# Tuning an antibody Fv against the ribonuclease P protein

The target was the protein component of bacterial ribonuclease P: MIGIKVKGSFRFTKKQRITYPQDFRRVMKLGRRLSSQNFVLFLKRNDHLFHRLGVVIKKEIGPATFRNRMKRYLREFFRLHRHQIKGSYDIILMVKKGCSINRYQEAEEELKKLFVI

The starting binder was an antibody Fv: VH: DVQLQESGPSLVKPSQTLSLTCSVTGDSDDVDLLSWIRKFPGNRLEYMGYVLFDGSTGYNPSLKSRISITRDTSKNQYYLDLNSVTTEDTATYYCANEVIPYWGQGTLVTVSA VL: DIVLTQSPATLSVTPGNSVSLSCRASQSVSNLLHWYQQKSHESPRLLIKFASTLMSGIPSRFSGSGSGTDFTLSINSVETEDFGMYFCQQAETDPDTFGGGTKLEIK

This is the structural model for those sequences.
């Protein structure tokens, strides 16, 4: 059976993830920091010609089910909206203490404002 | 408001392990990257390494076989271990948050027989 | 490792005069060069990031310039509170490295 990829660039692939510790450090140290009620955003221009995403969710944020759900929300947001972000950036999204997000739509609304899209 | 304070012995004998603690107090929501830097007599600074929010680390290759940086999330403390020290490891040791940024006050460690 | 060479090692100046401190990298660091001040018995304080971006709360008499391998920290009309050590740091290539420092002292 020939696998057919979903058309367009809505897939979130391994190459689009920030994985190496030194890359996280560089983005946090050298990037632009923006904040909202529930999230911190770090942005650093890269030379990959595509955006990459790193997600930061500390254990103290909540139980594993909540942390995994928030991870899915942030990755889904990136997958659906990265083409609306101009340029080419390494992007770190961090969930803040006391995060009150319960639904994807709440995350989406806040993140659109944070990214100005 | 975040404060970083280094603590540990001021004197360590050669061949022993130098062990320091960085204690974080105040609002620590932004401490996701903690680094250790040392300043030798004569004002030379050396970046030693860092630990991230998930416990992953990066070390200066010059120290790779001797250095360990760890975090205790329950105590909001960070640790530096430097094995097999010599007199050349005499320095003032700083912990730092590189994101804000903010440096601790530093602690002098002398390595002497 | 990238070597940063700072010159002069010591710079004596009368308050009110202007000075320039040099930092030269052994290879290009783009604009990923930072300047720190460290006064006696204090921790380093970040003055300038990315070669030329003045940090919040730092007096406007401080400025930075350069890119690639040659960088300058300038202090217009030095004040008595400015005396101390000045270090450059590169963040282009791991490990980060620092210059040997310039001591700014009263003439």
């Amino acid at each position: 059976m020939i696998g057919i990829k979903v058309k367009g660039s809505f897939r979130f692939t391994k190459k689009q993830r920030i994985t190496y510790p030194q890359d996280f450090r560089r983005v946090m140290k050298l990037g632009r920091r923006l904040s909202s009620q529930n999230f911190v955003l770090f942005l650093k221009r890269n030379d990959h010609l595509f955006h990459r995403l790193g997600v930061v969710i500390k254990k103290e944020i909540g139980p594993a089910t909540f942390r995994n759900r928030m991870k899915r929300y942030l990755r889904e947001f990136f997958r659906l909206h990265r083409h609306q972000i101009k340029g080419s950036y390494d992007i770190i999204l961090m969930v803040k203490k006391g995060c009150s997000i319960n639904r994807y739509q709440e995350a989406e609304e806040e993140l659109k404002k944070l990214f100005v899209i | 408001d975040v404060q970083l304070q280094e603590s540990g012995p001021s004197l360590v004998k050669p061949s022993q392990t130098l062990s320091l603690t960085c204690s974080v107090t105040g609002d620590s929501d932004d401490v996701d990257l903690l680094s250790w830097i040392r300043k030798f007599p004569g004002n030379r600074l050396e970046y030693m390494g860092y630990v991230l929010f998930d416990g992953s680390t990066g070390y200066n290759p010059s120290l790779k076989s001797r250095i360990s940086i760890t975090r205790d999330t329950s105590k909001n403390q960070y640790y530096l271990d430097l094995n097999s020290v010599t007199t050349e490891d005499t320095a003032t040791y700083y912990c730092a948050n590189e994101v804000i940024p903010y440096w601790g006050q530093g602690t002098l460690v002398t390595v002497s027989a | 490792d990238i070597v940063l060479t700072q010159s002069p090692a010591t710079l004596s100046v009368t308050p009110g005069n202007s000075v320039s401190l040099s930092c030269r990298a052994s290879q290009s660091v783009s604009n990923l060069l930072h300047w720190y001040q460290q006064k006696s018995h204090e921790s380093p304080r970040l003055l300038i990031k990315f070669a030329s971006t003045l940090m919040s709360g730092i007096p406007s008499r401080f400025s930075g310039s350069g890119s690639g391998t040659d960088f300058t920290l300038s202090i217009n009309s030095v004040e008595t509170e400015d005396f101390g050590m000045y270090f450059c740091q590169q963040a282009e290539t791991d490990p980060d490295t620092f210059g040997g420092g310039t001591k700014l002292e009263i003439k």

The site combined helical residues (P21, F24, R25, M28, K29, L30, E60), strand residues (R33, V40, F42, V56, M94) and loop lysines (K58, K96, K97), mixing positive charge with nonpolar surface. Binder residues are marked VH or VL here, unmarked residues belong to the target, and numbering is sequential along each chain.

All structures were modelled, and the binding effects were predicted from those interfaces rather than measured. Each variant was built on the running best and compared with it.

## 1. VH S56Y and VH V99L

The first variant combined VH S56Y and VH V99L, and predicted binding was greatly diminished. VH S56 in CDR-H2 had rested against the target's P21, and VH V99 in CDR-H3 against M28 and F42. The variant could not be placed reliably on the target. Both side chains grew, so crowding was plausible, but neither substitution could be blamed individually.

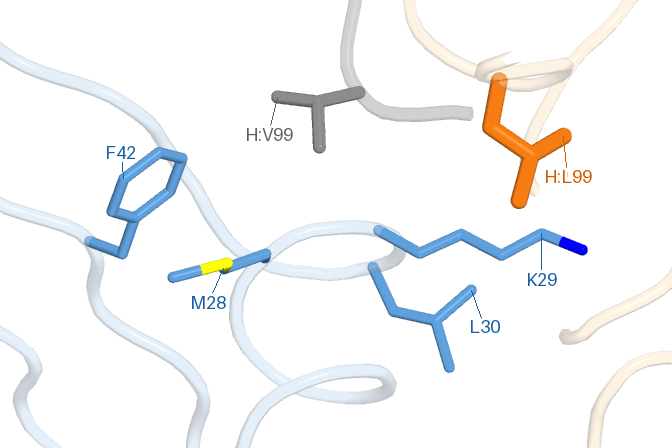
VH V99L laid onto the earlier design's pose near M28, K29, L30 and F42, with the old side chain gray, the new one orange and target residues blue. Dashes in these pictures mark polar contacts in a single prediction; the text counts only contacts that most of the models share.

## 2. VH D29W

VH D29W was introduced in CDR-H1, and the predicted outcome was an improvement. The aspartate had formed a salt bridge with the target's K97, whereas tryptophan packed against that lysine. Lysine has a long hydrocarbon stem, and covering it with a broad ring may have been worth more than the charge pair. Although VH L33 lost contact with M28, this variant became the running best.

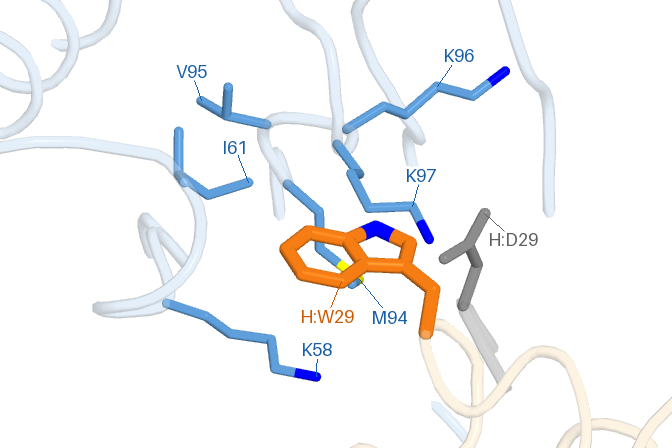
VH D29W with the target's K58, I61, M94, V95, K96 and K97.

## 3. VH L52Q

VH L52Q sharply weakened predicted affinity. The CDR-H2 leucine had packed on the target's P21 and F24. Glutamine stayed against P21 and hydrogen-bonded to its backbone, but left F24. VH Y47 also lost its packing on R25, and VH Y50 its contacts with P21 and Q22. In this background, the polar gain apparently did not repay the wider loosening.

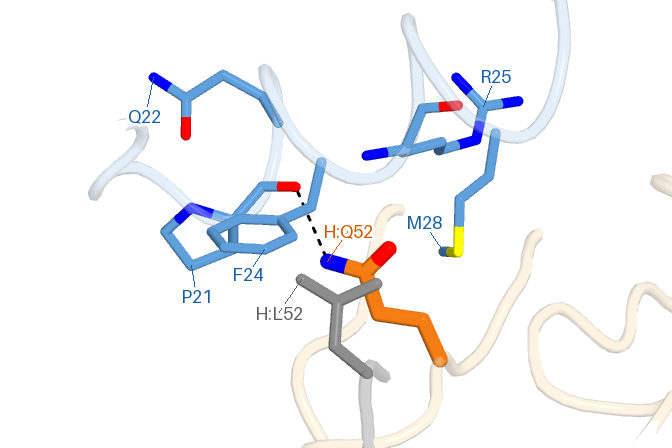
VH L52Q with the target's P21, Q22, F24, R25 and M28.

## 4. VH Y50G

VH Y50G made for a far worse predicted binder. This CDR-H2 tyrosine had lain against the target's P21 and R25 and hydrogen-bonded to the Q22 backbone. Glycine, lacking a side chain, made no lasting contact. A new salt bridge between VL E92 and R26 seemingly could not make up for the missing ring.

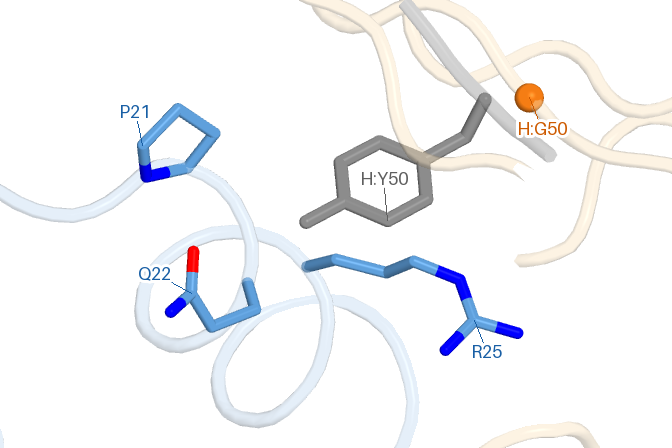
VH Y50G with the target's P21, Q22 and R25.

## 5. VH F53I

Next came VH F53I, which diminished predicted binding. The CDR-H2 phenylalanine had packed on the target's F24 and V56. Isoleucine kept V56 and touched K58, but no longer reached F24. Both side chains are hydrophobic, so the loss probably reflected shape or the missing ring-to-ring contact.

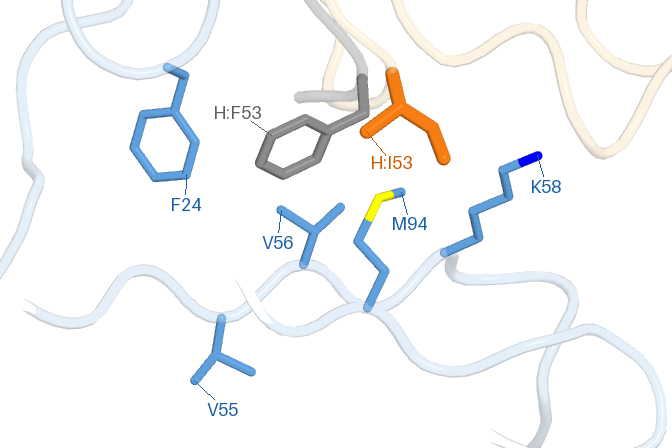
VH F53I with the target's F24, V55, V56, K58 and M94.

## 6. VH L33D

VH L33D was made in CDR-H1, and the result was a steep decline in predicted binding. Leucine had packed against the target's R25. An acid might seem a natural partner for arginine, but no dependable binding arrangement emerged. The position may have needed nonpolar packing, especially as VH E98 and VL D94 already paired with R25.

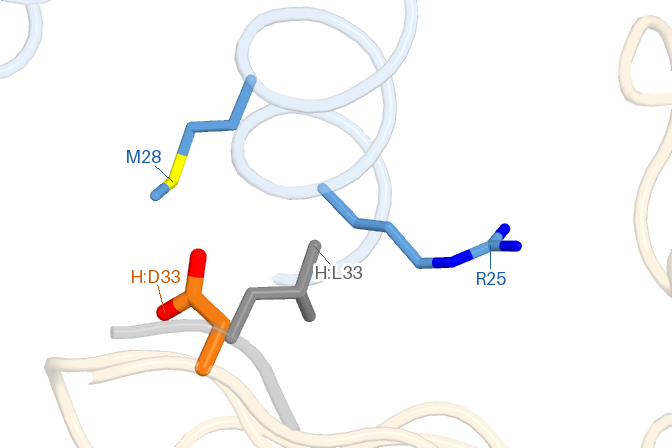
VH L33D laid onto the earlier design's pose, near the target's R25 and M28.

## 7. VL F50L and VL A91P

Together, VL F50L and VL A91P left predicted affinity about as it was. In CDR-L2, VL F50 had packed on the target's L30, which leucine only grazed. In CDR-L3, proline gave up the backbone hydrogen bond from VL A91 to R26 and packed on K29 and L30. The effects may have cancelled, or both may have been small. Neither substitution was kept.

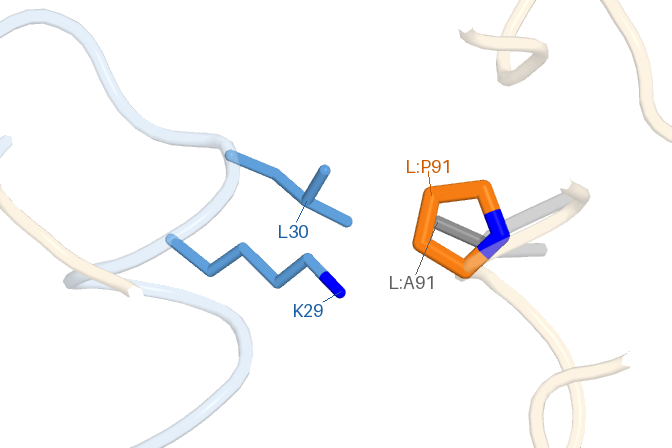
VL A91P with the target's K29 and L30.

## 8. VH L33R

With VH L33R, the Fv was predicted to be a much worse binder. Leucine's packing on the target's R25 gave way to a complex with no trustworthy placement. Arginine would bring extra length and positive charge close to R25 and K29. Since aspartate had also fared badly, either charge seemed unwelcome here.

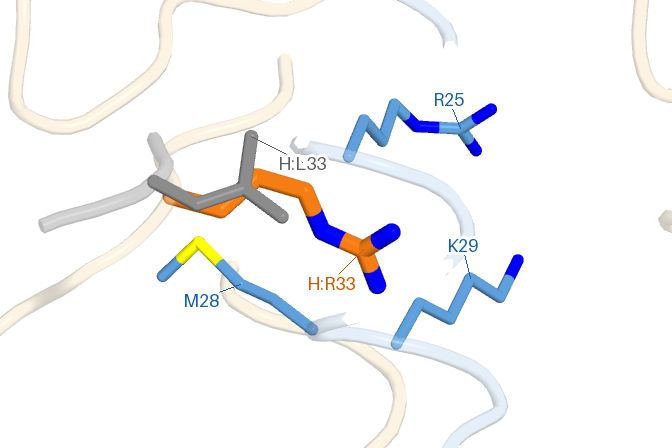
VH L33R laid onto the earlier design's pose, near the target's R25, M28 and K29.

## 9. VH E98I

This variant carried VH E98I, and predicted binding was severely diminished. The CDR-H3 glutamate had formed salt bridges with the target's R25 and K29 while also packing on K29. Isoleucine kept only the packing. VH Y50 lost P21 and Q22, and VH L52 lost F24, suggesting that the charge pairing helped seat CDR-H2 as well.

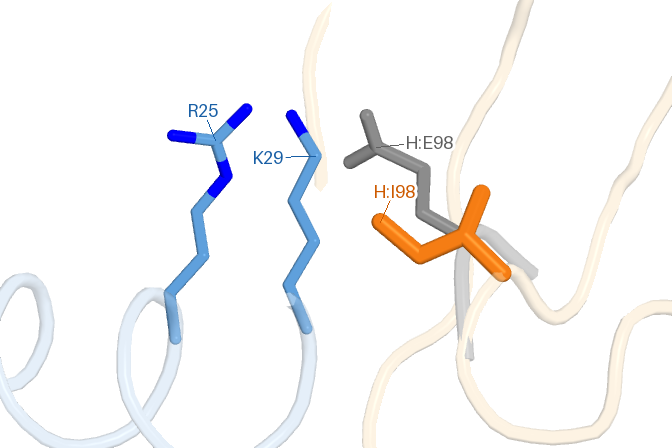
VH E98I with the target's R25 and K29.

## 10. VL D94N

The substitution VL D94N brought a decline in predicted binding. The CDR-L3 aspartate had formed a salt bridge with the target's R25, while asparagine merely brushed Q22 and R25. Because the side chains are similar in size, charge was the likely difference. VL E92 gained a salt bridge with R26, apparently too little to compensate.

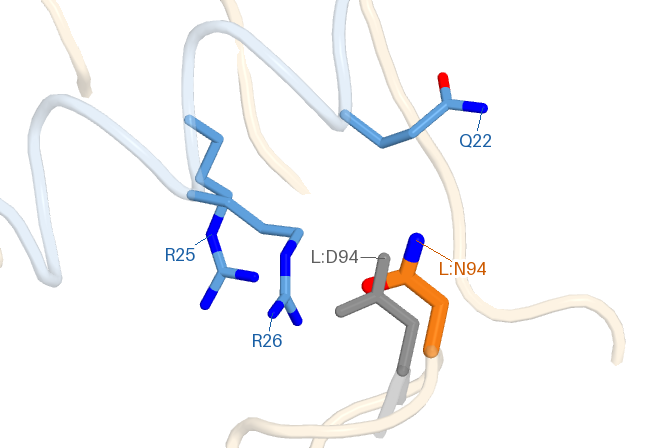
VL D94N with the target's Q22, R25 and R26.

## 11. VH D32N

VH D32N improved predicted affinity. In the running best, this CDR-H1 aspartate packed on the target's K58 without the salt bridge it had made at the start. Asparagine hydrogen-bonded to K58 and packed on M94, although VH D30 lost its salt bridge with R33. A neutral amide may have sat more comfortably than an unpaired charge beside nonpolar surface. This variant became the running best.

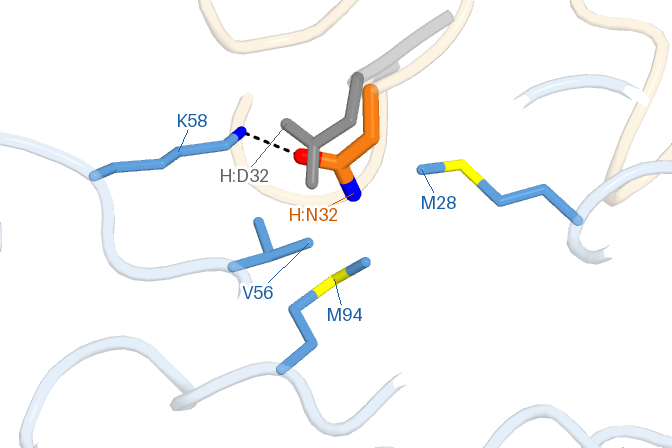
VH D32N with the target's M28, V56, K58 and M94.

## 12. VH F53M

VH F53M made for a worse predicted binder. Phenylalanine had contacted the target's F24 and V56, whereas flexible methionine packed on M28, V56 and K58. Like isoleucine, it lost F24, strengthening the inference that an aromatic partner for F24 mattered more than additional contacts nearby.

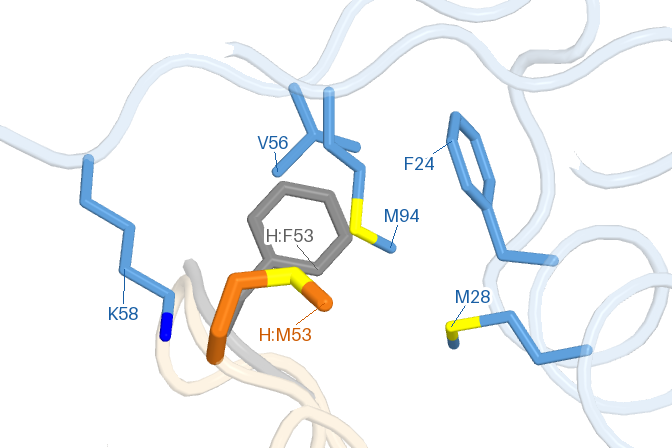
VH F53M with the target's F24, M28, V56, K58 and M94.

## 13. VH L33F

When VH L33F was examined, predicted binding was strongly diminished. Phenylalanine kept leucine's contact with the target's R25 and added M28, which VH N32 now touched too. However, VH V99 lost F42. The larger ring may have displaced CDR-H3, though the contacts alone did not explain so large a drop.

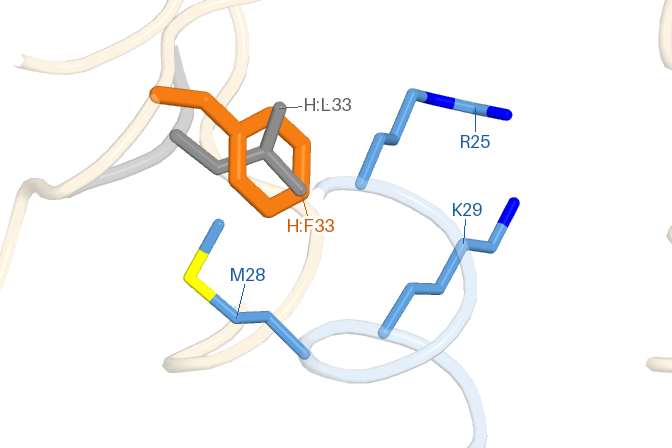
VH L33F with the target's R25, M28 and K29.

## 14. VL T93S

VL T93S was introduced in CDR-L3, and the predicted outcome was essentially no change. Threonine and serine alike only skimmed the target's R26, so removing a methyl group probably had little to disturb. The substitution was not kept.

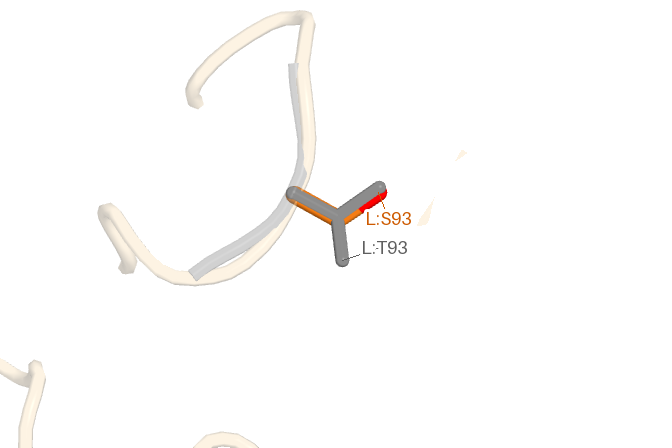
VL T93S, with no target residue close enough to be drawn.

## 15. VH L33I and VH L52Q

Combined, VH L33I and VH L52Q improved predicted affinity, giving a new running best. Isoleucine preserved leucine's packing on the target's R25. Glutamine gave up packing on P21 and F24, but hydrogen-bonded to the backbones of P21 and R25 and packed on R25.

CDR-H1 also rearranged its contacts. VH W29 exchanged packing on K58 and I61 for M94, VH N32 moved from M94 to M28, and VH D30 regained its salt bridge with R33.

VH L52Q alone had been strongly unfavorable in variant 3. Isoleucine may have helped glutamine fit, but VH D32N had also arrived since, and VH L33I was never tried alone, so the credit could not be divided.

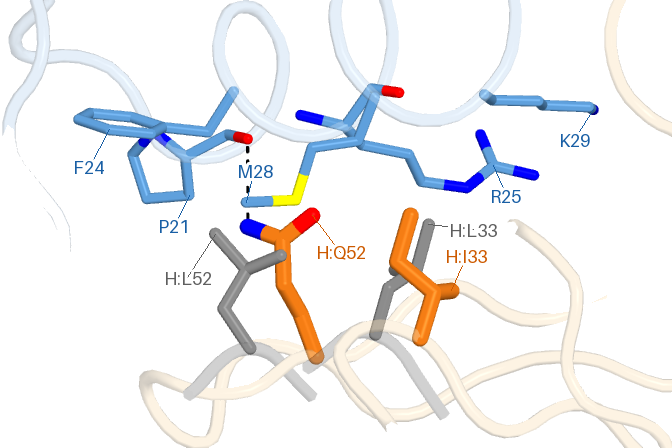
VH L52Q and VH L33I with the target's P21, F24, R25, M28 and K29.

## The final design

Variant 15 was the overall best, predicted to bind far better than the start, with a confidently modelled interface. It carried VH D29W, D32N, L33I and L52Q, with VL unchanged.

Final sequence: VH: DVQLQESGPSLVKPSQTLSLTCSVTGDSWDVNILSWIRKFPGNRLEYMGYVQFDGSTGYNPSLKSRISITRDTSKNQYYLDLNSVTTEDTATYYCANEVIPYWGQGTLVTVSA VL: DIVLTQSPATLSVTPGNSVSLSCRASQSVSNLLHWYQQKSHESPRLLIKFASTLMSGIPSRFSGSGSGTDFTLSINSVETEDFGMYFCQQAETDPDTFGGGTKLEIK

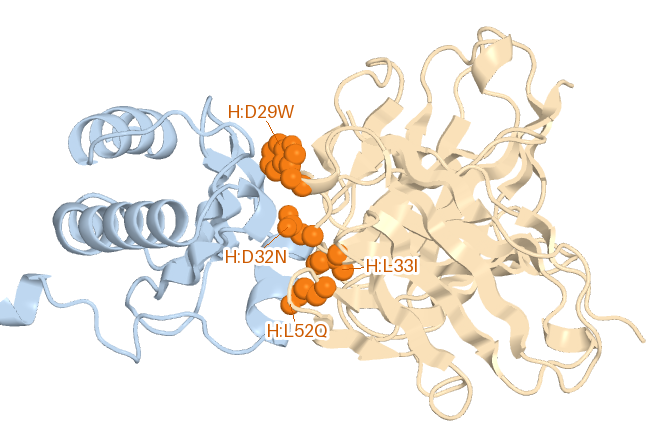
The whole final complex, with the target pale blue, the binder pale orange and side chains that differ from the start as orange spheres.

## What this target wants

The predictions favored acids facing the target's R25 and K29. Removing the charge from VH E98 or VL D94 was costly. VL D96 also paired with K29, but was never varied. Near the loop lysines, neutral residues did better: asparagine at VH 32 hydrogen-bonded to K58, and tryptophan at VH 29 ended up against V40, E60, M94, K96 and K97.

Packing depended on shape. The models preferred tyrosine at VH 50 against R25, phenylalanine at VH 53 against F24, and leucine or isoleucine at VH 33. Glutamine at VH 52 was favored only alongside VH I33 and VH N32.

The predictions argued against charge or a bulky ring at VH 33, removing the rings at VH 50 or VH 53, and enlarging VH S56 and VH V99 together.